The target is a MoaF-like domain-containing protein.

Target sequence: MDKYRNPIFSCLMAVIFWNCSPNSSPKSEGLISKTLEYDYGESVYHLTIESDSTLHWTAVQGTEKGLQGREIYRANWISKDKLFITWGEENGTGVSQVLDFEKGKVFNHLLFGRELYAGEGSIKIVKDSL

Starting minibinder sequence: MSEFEALKERFELVRRAAEGKDVPPFVRRLLDRAEEALERFRRTSDPEEREELAFEIERALRVIAIALAAAQ

Structure prediction before any mutation:
């Protein structure tokens, strides 16, 4: 059903309509219950997609070894083999990544206040544990 | 182990990992800010300030850890 917000708010004048997305969840279904290994060299993380909105990560090697977190994420396939995934952490850090499953690479952007870091590493699926 | 000692231990791990690496300048700034925040954490008895400083330190250390991973 189309929403005609313009008739109700016609006096607002400067409306750019937001397209309604198709009625579908972010497209992570092929990855649910899978664990991804992020390999940055000395630092290695495991990240499990738990559902269409939650993920769990652990640091298995590096300076954060033994730390973990559970995050609420949004994701969209931007091509058949590249996933754009983003989450925010409770400490206010923003994480945005492109996962290129064709090349086995992750391109990672961190937002920390007004500071930006862009890095990259390797990814592979290491377990289908569910 | 106290909360200060735990934060200091994690800071020292990250600082040592950064030694001898060609890191981006903002990593040096974050290390300096984290060290200053850690010293203020040690000195203050205000629970709200301690909580704010702990979040600041943990955030900085997480960002630095990722940057160090990429600097290899």
């Amino acid at each position: 059903m189309d929403k005609y917000r313009n008739p109700i708010f016609s006096c607002l004048m400067a409306v750019i309509f937001w397209n309604c997305s198709p009625n579908s969840s972010p497209k992570s279904e092929g990855l649910i219950s899978k664990t991804l290994e992020y390999d940055y060299g000395e630092s290695v993380y495991h990240l499990t997609i738990e559902s269409d909105s939650t993920l769990h990560w652990t640091a298995v090697q590096g300076t954060e070894k033994g730390l973990q977190g559970r995050e609420i994420y949004r994701a969209n396939w931007i091509s058949k083999d590249k996933l754009f995934i983003t989450w925010g952490e409770e400490n206010g850090t923003g994480v945005s990544q492109v996962l290129d499953f064709e090349k086995g690479k992750v391109f990672n952007h961190l937002l920390f206040g007004r500071e930006l870091y862009a890095g990259e590493g390797s990814i592979k699926i290491v377990k289908d544990s569910l | 182990m106290s909360e200060f000692e735990a934060l200091k231990e994690r800071f020292e791990l990250v600082r040592r990992a950064a030694e001898g690496k060609d890191v981006p300048p903002f990593v040096r700034r974050l290390l300096d800010r984290a060290e200053e925040a850690l010293e203020r954490f040690r000195r203050t008895s205000d629970p709200e300030e301690r909580e704010e400083l702990a979040f600041e330190i943990e955030r900085a250390l997480r960002v630095i850890a990722i940057a160090l991973a990429a600097a290899q």

The structures and binding effects described here, however plausible, are computed predictions and not measurements.

The first design makes Phe55His and Glu58Asp in the binder's third helix, where neither original residue keeps a steady contact with the target. With these substitutions, affinity will probably increase greatly, and the design becomes the current lead. Both new side chains rest against target Asn91, and Asp58 hydrogen-bonds to it, despite lying near the like charge of target Glu64. The binder also shifts, so that its Arg10 and Arg33 form salt bridges with target Glu64 and Glu115, respectively. The hold on Asn91 and the new seating may both contribute, and neither substitution can be credited alone.

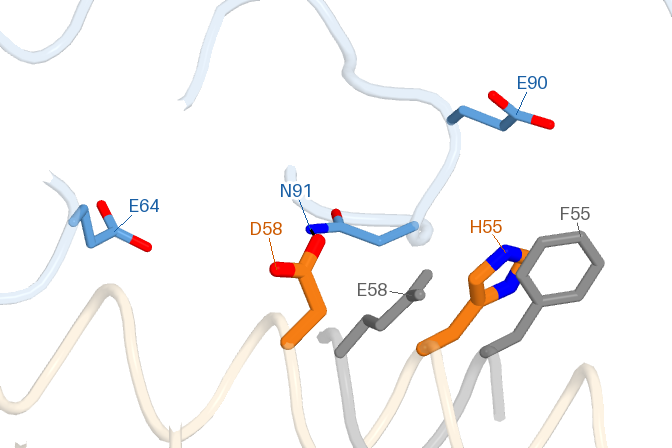
Phe55His and Glu58Asp beside target Glu64, Glu90 and Asn91, with old side chains in gray, new ones in orange and target residues in blue. Only one of the repeated predictions is pictured each time, with dashes for its possible hydrogen bonds; a bond that most other predictions lack is treated as absent in the text.

Next come Leu13Ile and Ala65Gly. Leu13, in the first helix, leans on target Thr63, while Ala65, in the third, touches target Glu64 and makes a backbone hydrogen bond to target Ser43. Carrying both, the binder forms a much weaker predicted interaction than the current lead. Ile13 still meets Thr63, but Gly65 only grazes Ser43 and Thr63. Glycine removes a methyl group and tends to loosen helices, which may explain the loss.

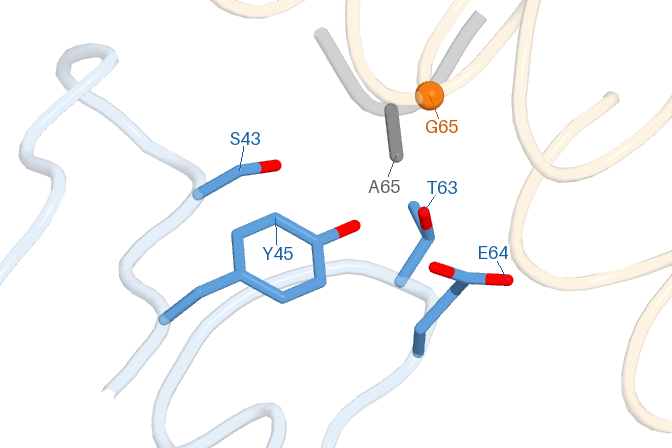
Ala65Gly with target Ser43, Tyr45, Thr63 and Glu64.

Phe26Tyr alters a second-helix ring that lies against target Tyr117. Its partner, Arg62Ile, replaces a third-helix arginine that rests on target Trp57 and forms salt bridges with target Glu64 and Glu89. With this pair, the binder is expected to bind far less tightly. It cannot be placed reliably on the target, so the new contacts are unknown, but removing a positive charge from between two carboxylates is the likelier cause.

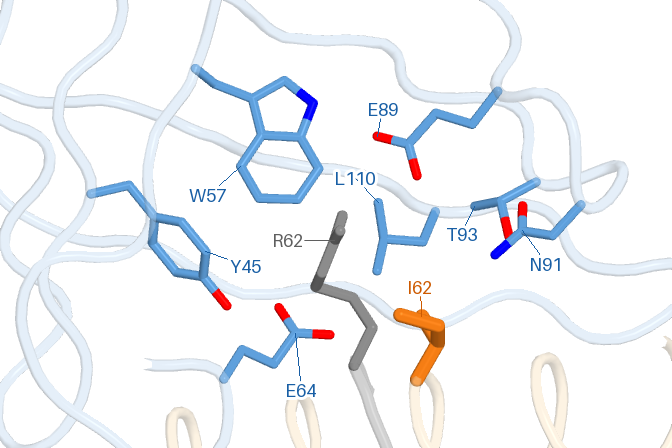
Arg62Ile among target residues including Trp57, Glu64 and Glu89.

Arg33Leu and Arg59Thr replace two binder arginines. Arg33, in the second helix, pairs with target Glu115; Arg59, in the third, hydrogen-bonds to the backbone of target Asn91 and lies against target Phe112. After these changes, affinity will probably fall sharply. No dependable bound arrangement emerges, perhaps because neither replacement has arginine's charge or reach.

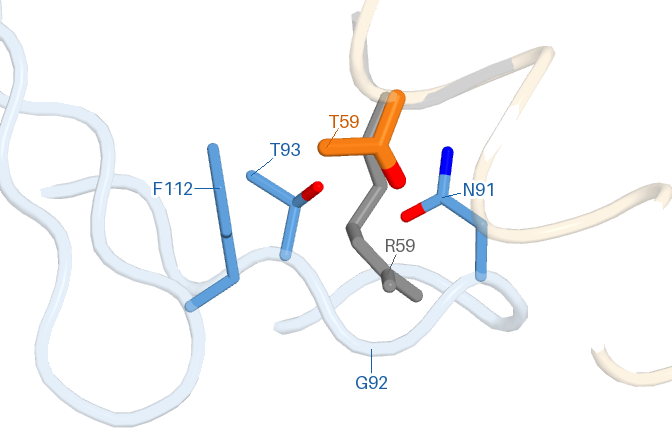
Arg59Thr, laid onto the current lead's pose, near target Asn91, Gly92, Thr93 and Phe112.

Another design combines Arg59Ser with Arg10Lys, at a first-helix residue that pairs with target Glu64 and touches target Leu67. The modelled interaction is far weaker than that of the current lead, and the binder's position is again uncertain. Lysine keeps its charge whereas serine gives up most of a side chain, so suspicion falls mainly on position 59.

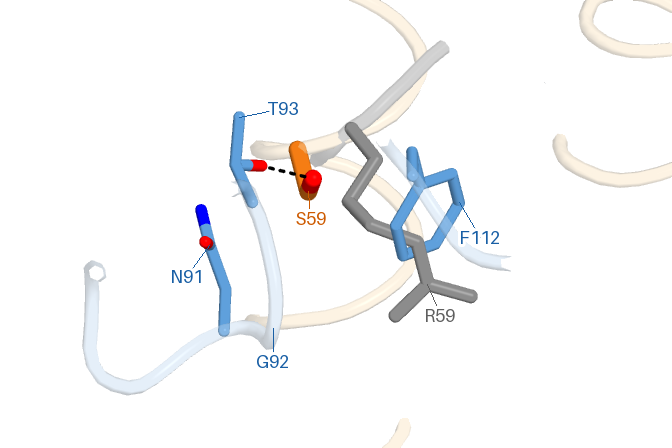
Arg59Ser with target Asn91, Gly92, Thr93 and Phe112.

Leu13Glu and Ala65Leu revisit the binder residues that sit against target Thr63, Ser43 and Glu64. With them, the binder is expected to bind much less tightly. There is no trustworthy complex to inspect, but glutamate brings negative charge toward an acidic loop, and leucine may be too bulky for so close an approach.

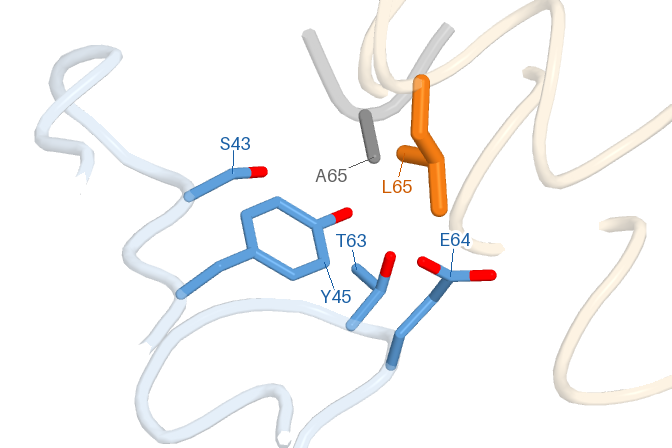
Ala65Leu beside target Ser43, Tyr45, Thr63 and Glu64.

Asp58Glu restores the binder's original glutamate, and Arg59Phe puts an aromatic ring next to it. Both outgoing residues hydrogen-bond to target Asn91, and Arg59 also touches target Phe112. Given these substitutions, affinity will probably increase, and this design becomes the current lead, with His55 retained. Phe59 settles against target Thr93, Leu110, Leu111, Phe112 and Glu115, a largely nonpolar stretch of strand surface that plausibly suits a ring better than a charge. Glu58 keeps the bond to Asn91 without crowding target Glu64, while binder His55 gains a hydrogen bond to the Asn91 backbone and joins binder Glu56 against Phe112. Better burial and less repulsion could both be at work.

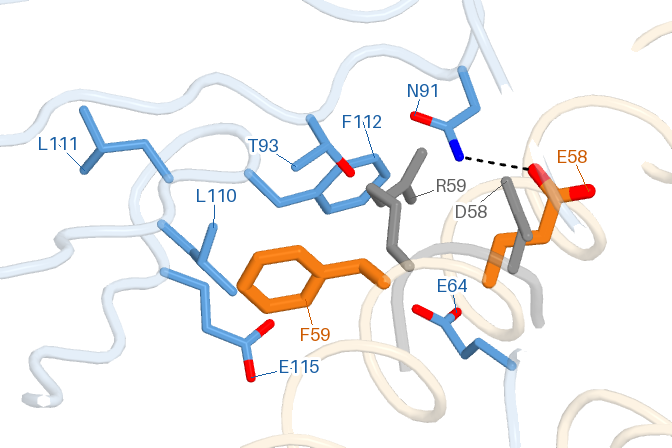
Arg59Phe and Asp58Glu with target Glu64, Asn91, Thr93, Leu110, Leu111, Phe112 and Glu115.

Val63Ala and Ala67Val exchange the side chains of two residues a turn apart on the third helix, both touching target Tyr117. Carrying the swap, the binder forms a weaker predicted interaction than the current lead. Ala63 still reaches Tyr117, but Val67 merely brushes target Ala118, and binder Ile66 loses the tyrosine too. Moving bulk along the helix seems to spoil the fit around that ring.

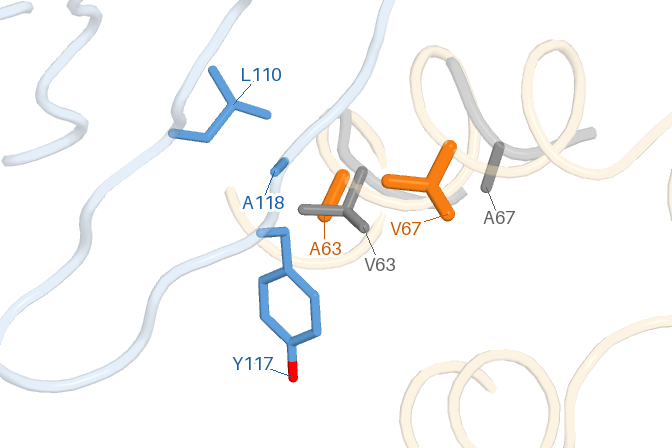
Val63Ala and Ala67Val near target Leu110, Tyr117 and Ala118.

Ala67Val is then paired with Ala70Met, near the end of the same helix, where the alanine only skims target Tyr40. With these two, the binder is expected to bind less tightly. Val67 stays on target Tyr117, and Met70 spreads across target Tyr40, Asn108, Leu110, Tyr117 and Gly119. However, the binder shifts, separating its Arg10 from target Glu64, its Val14 from target Thr63 and its Phe26 from Tyr117. The local gain apparently costs more elsewhere.

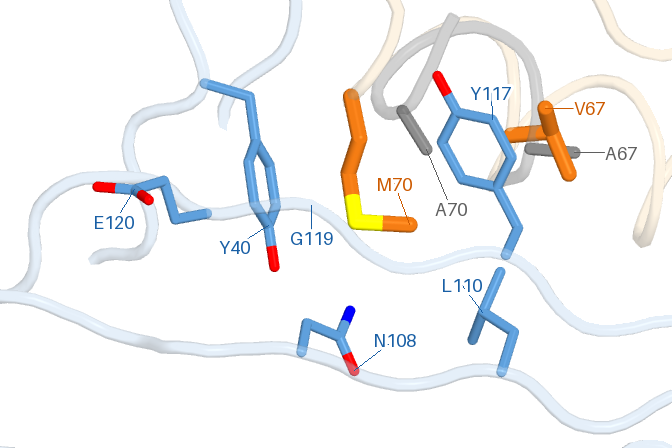
Ala70Met and Ala67Val, with the old binder laid onto the new pose, near target residues including Tyr40, Asn108, Leu110 and Tyr117.

The next design joins Ala70Met to Ile66Leu, at a binder residue lying against target Tyr40 and Tyr117. In this case, affinity will probably drop steeply. Met70 makes the same contacts as before, while Leu66 moves to target Tyr45 and Leu110. The pose changes, and binder Arg10 and Arg33 lose their salt bridges. Both methionine designs are displaced, which suggests that bulk at position 70 levers the binder out of place.

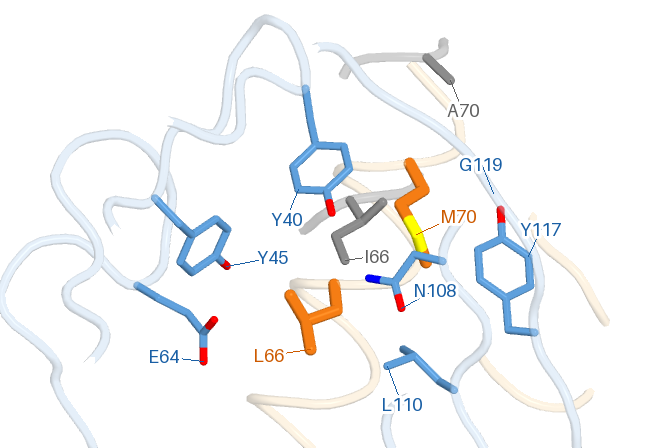
Ile66Leu and Ala70Met among target residues including Tyr40, Tyr45, Leu110 and Tyr117.

Glu58Arg and Phe59Gln change the binder's hydrogen-bond partner for target Asn91 and the ring covering the patch around target Phe112. The resulting interaction is computed to be far weaker than the current lead's. Arg58 finds no lasting partner, Gln59 rests only on Asn91, and the binder shifts so that its His55 leaves that asparagine. Losing both the aromatic packing and the polar network is a likely explanation.

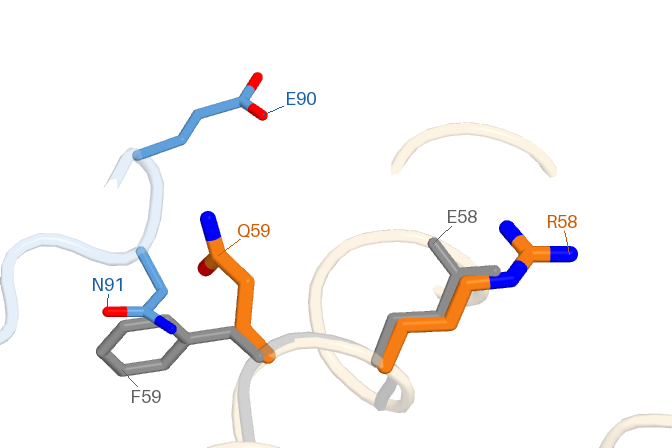
Phe59Gln and Glu58Arg, with the old binder laid onto the new pose, beside target Glu90 and Asn91.

Arg62Asn replaces the arginine between target Glu64 and Glu89, and Ala69Met enlarges a third-helix residue nestled against target Tyr40, Gly41 and Glu42. With both, the binder is expected to bind far less tightly, and no convincing pose is found. Asparagine cannot supply the salt bridges, and methionine may not fit against the loop; either could be enough.

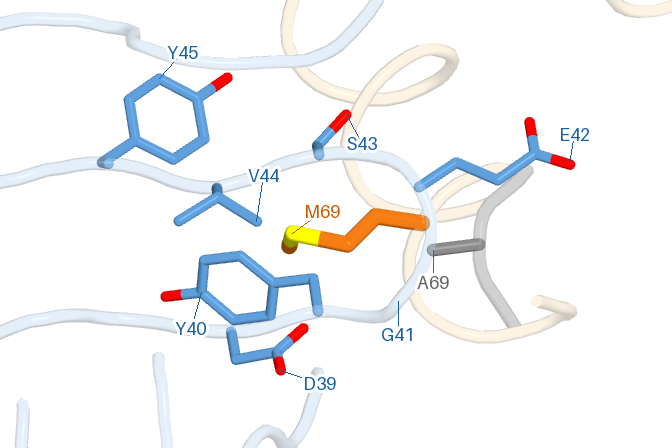
Ala69Met, laid onto the current lead's pose, alongside target Asp39 through Tyr45.

Val63Ala, facing target Tyr117, now comes with Thr44Ser, in a binder loop that makes no steady target contact. With this combination, affinity will probably decrease. Ser44 likewise has no steady partner and Ala63 still touches Tyr117, so the contacts alone do not explain the result. Since both Ala63 designs fall behind, valine may simply fill the space better.

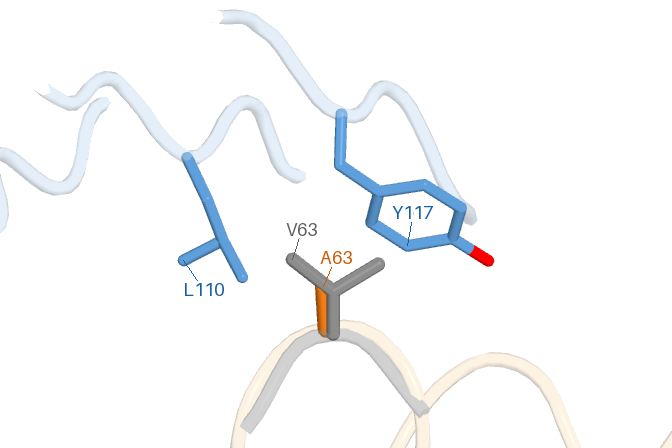
Val63Ala with target Leu110 and Tyr117.

Leu30Phe changes a second-helix residue that just grazes target Glu115, and His55Asp replaces the histidine lying against target Asn91 and Phe112. Carrying these, the binder forms a predicted interaction that roughly matches that of the current lead, which is kept. Phe30 remains peripheral, and Asp55 touches the same two residues without the backbone hydrogen bond to Asn91. That bond appears dispensable here, unless the two changes offset each other.

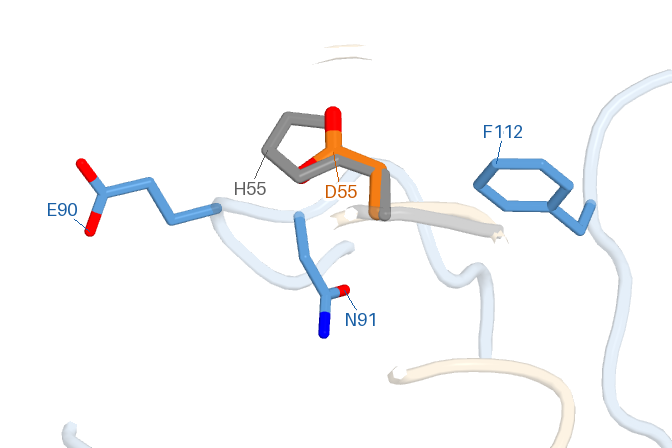
His55Asp beside target Glu90, Asn91 and Phe112.

Phe59Ile exchanges the ring on the target's Phe112 patch for a branched aliphatic group, while Leu61Arg alters a third-helix residue in slight contact with target Glu64. The binder is expected to bind much less tightly with this pair, and its placement is unresolved. Hydrophobicity alone may not suffice at position 59, although Arg61 could also disturb the binder's own packing.

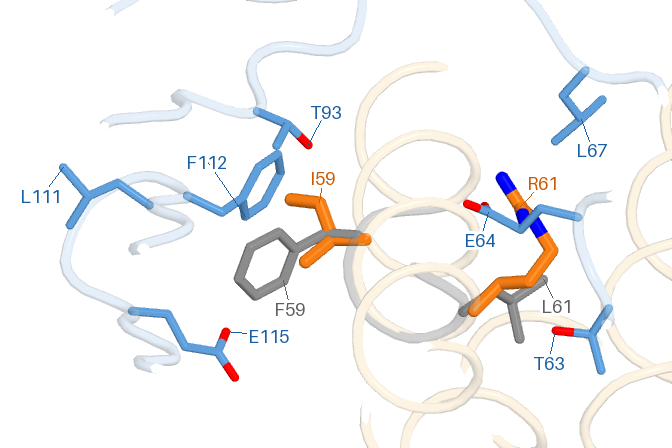
Phe59Ile and Leu61Arg, laid onto the current lead's pose, near target residues including Glu64, Thr93, Leu111 and Phe112.

Ala65Val and Ala70Leu enlarge two binder alanines, the first against target Ser43 and Glu64, the second at the edge of target Tyr40. Following these substitutions, affinity will probably decrease greatly. Val65 loses the backbone hydrogen bond and only brushes target Ser43, Tyr45 and Thr63. Leu70 scarcely reaches target Glu120, and binder Ala69 comes away from target Gly41. The larger side chains seem to hold the helix off the surface.

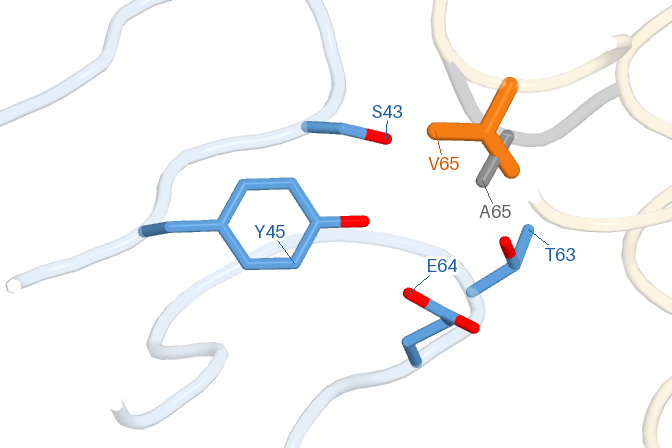
Ala65Val with target Ser43, Tyr45, Thr63 and Glu64.

The best design overall is the one made by Asp58Glu and Arg59Phe, and it is predicted to bind far more tightly than the starting binder. Because position 58 returns to glutamate, it differs from the start only by Phe55His and Arg59Phe.

Final sequence: MSEFEALKERFELVRRAAEGKDVPPFVRRLLDRAEEALERFRRTSDPEEREELAHEIEFALRVIAIALAAAQ

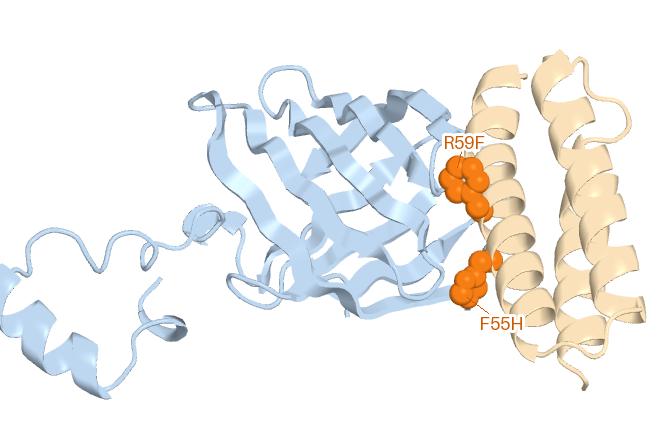
The final complex, with the target in pale blue, the binder in pale orange and the Phe55His and Arg59Phe side chains as orange spheres.

The predictions favor a binder whose third helix carries most of the interface. Position 59 does best with a large, flat side chain that reaches target Phe112, with phenylalanine the preferred choice among those tried. Nearby, polar residues at binder positions 55 and 58 engage target Asn91, and aspartate appears tolerable at 55. The target's acidic residues call for positive partners: binder Arg62 for Glu64 and Glu89, supported by binder Arg10, Lys21 and Arg33 for Glu64, Glu42 and Glu115, respectively. Around target Tyr117, the favored arrangement is the snug nonpolar set of binder Phe26, Val63, Ile66 and Ala67.

Since the substitutions all come in pairs, the preferences at single positions remain inferences. With that caution, the predictions favor keeping alanine at binder positions 65, 67, 69 and 70, and avoiding glycine at 65, a smaller residue at 59 or 63, or loss of the charge at 62. They also argue against bulk at the end of the helix, even where it adds contacts of its own.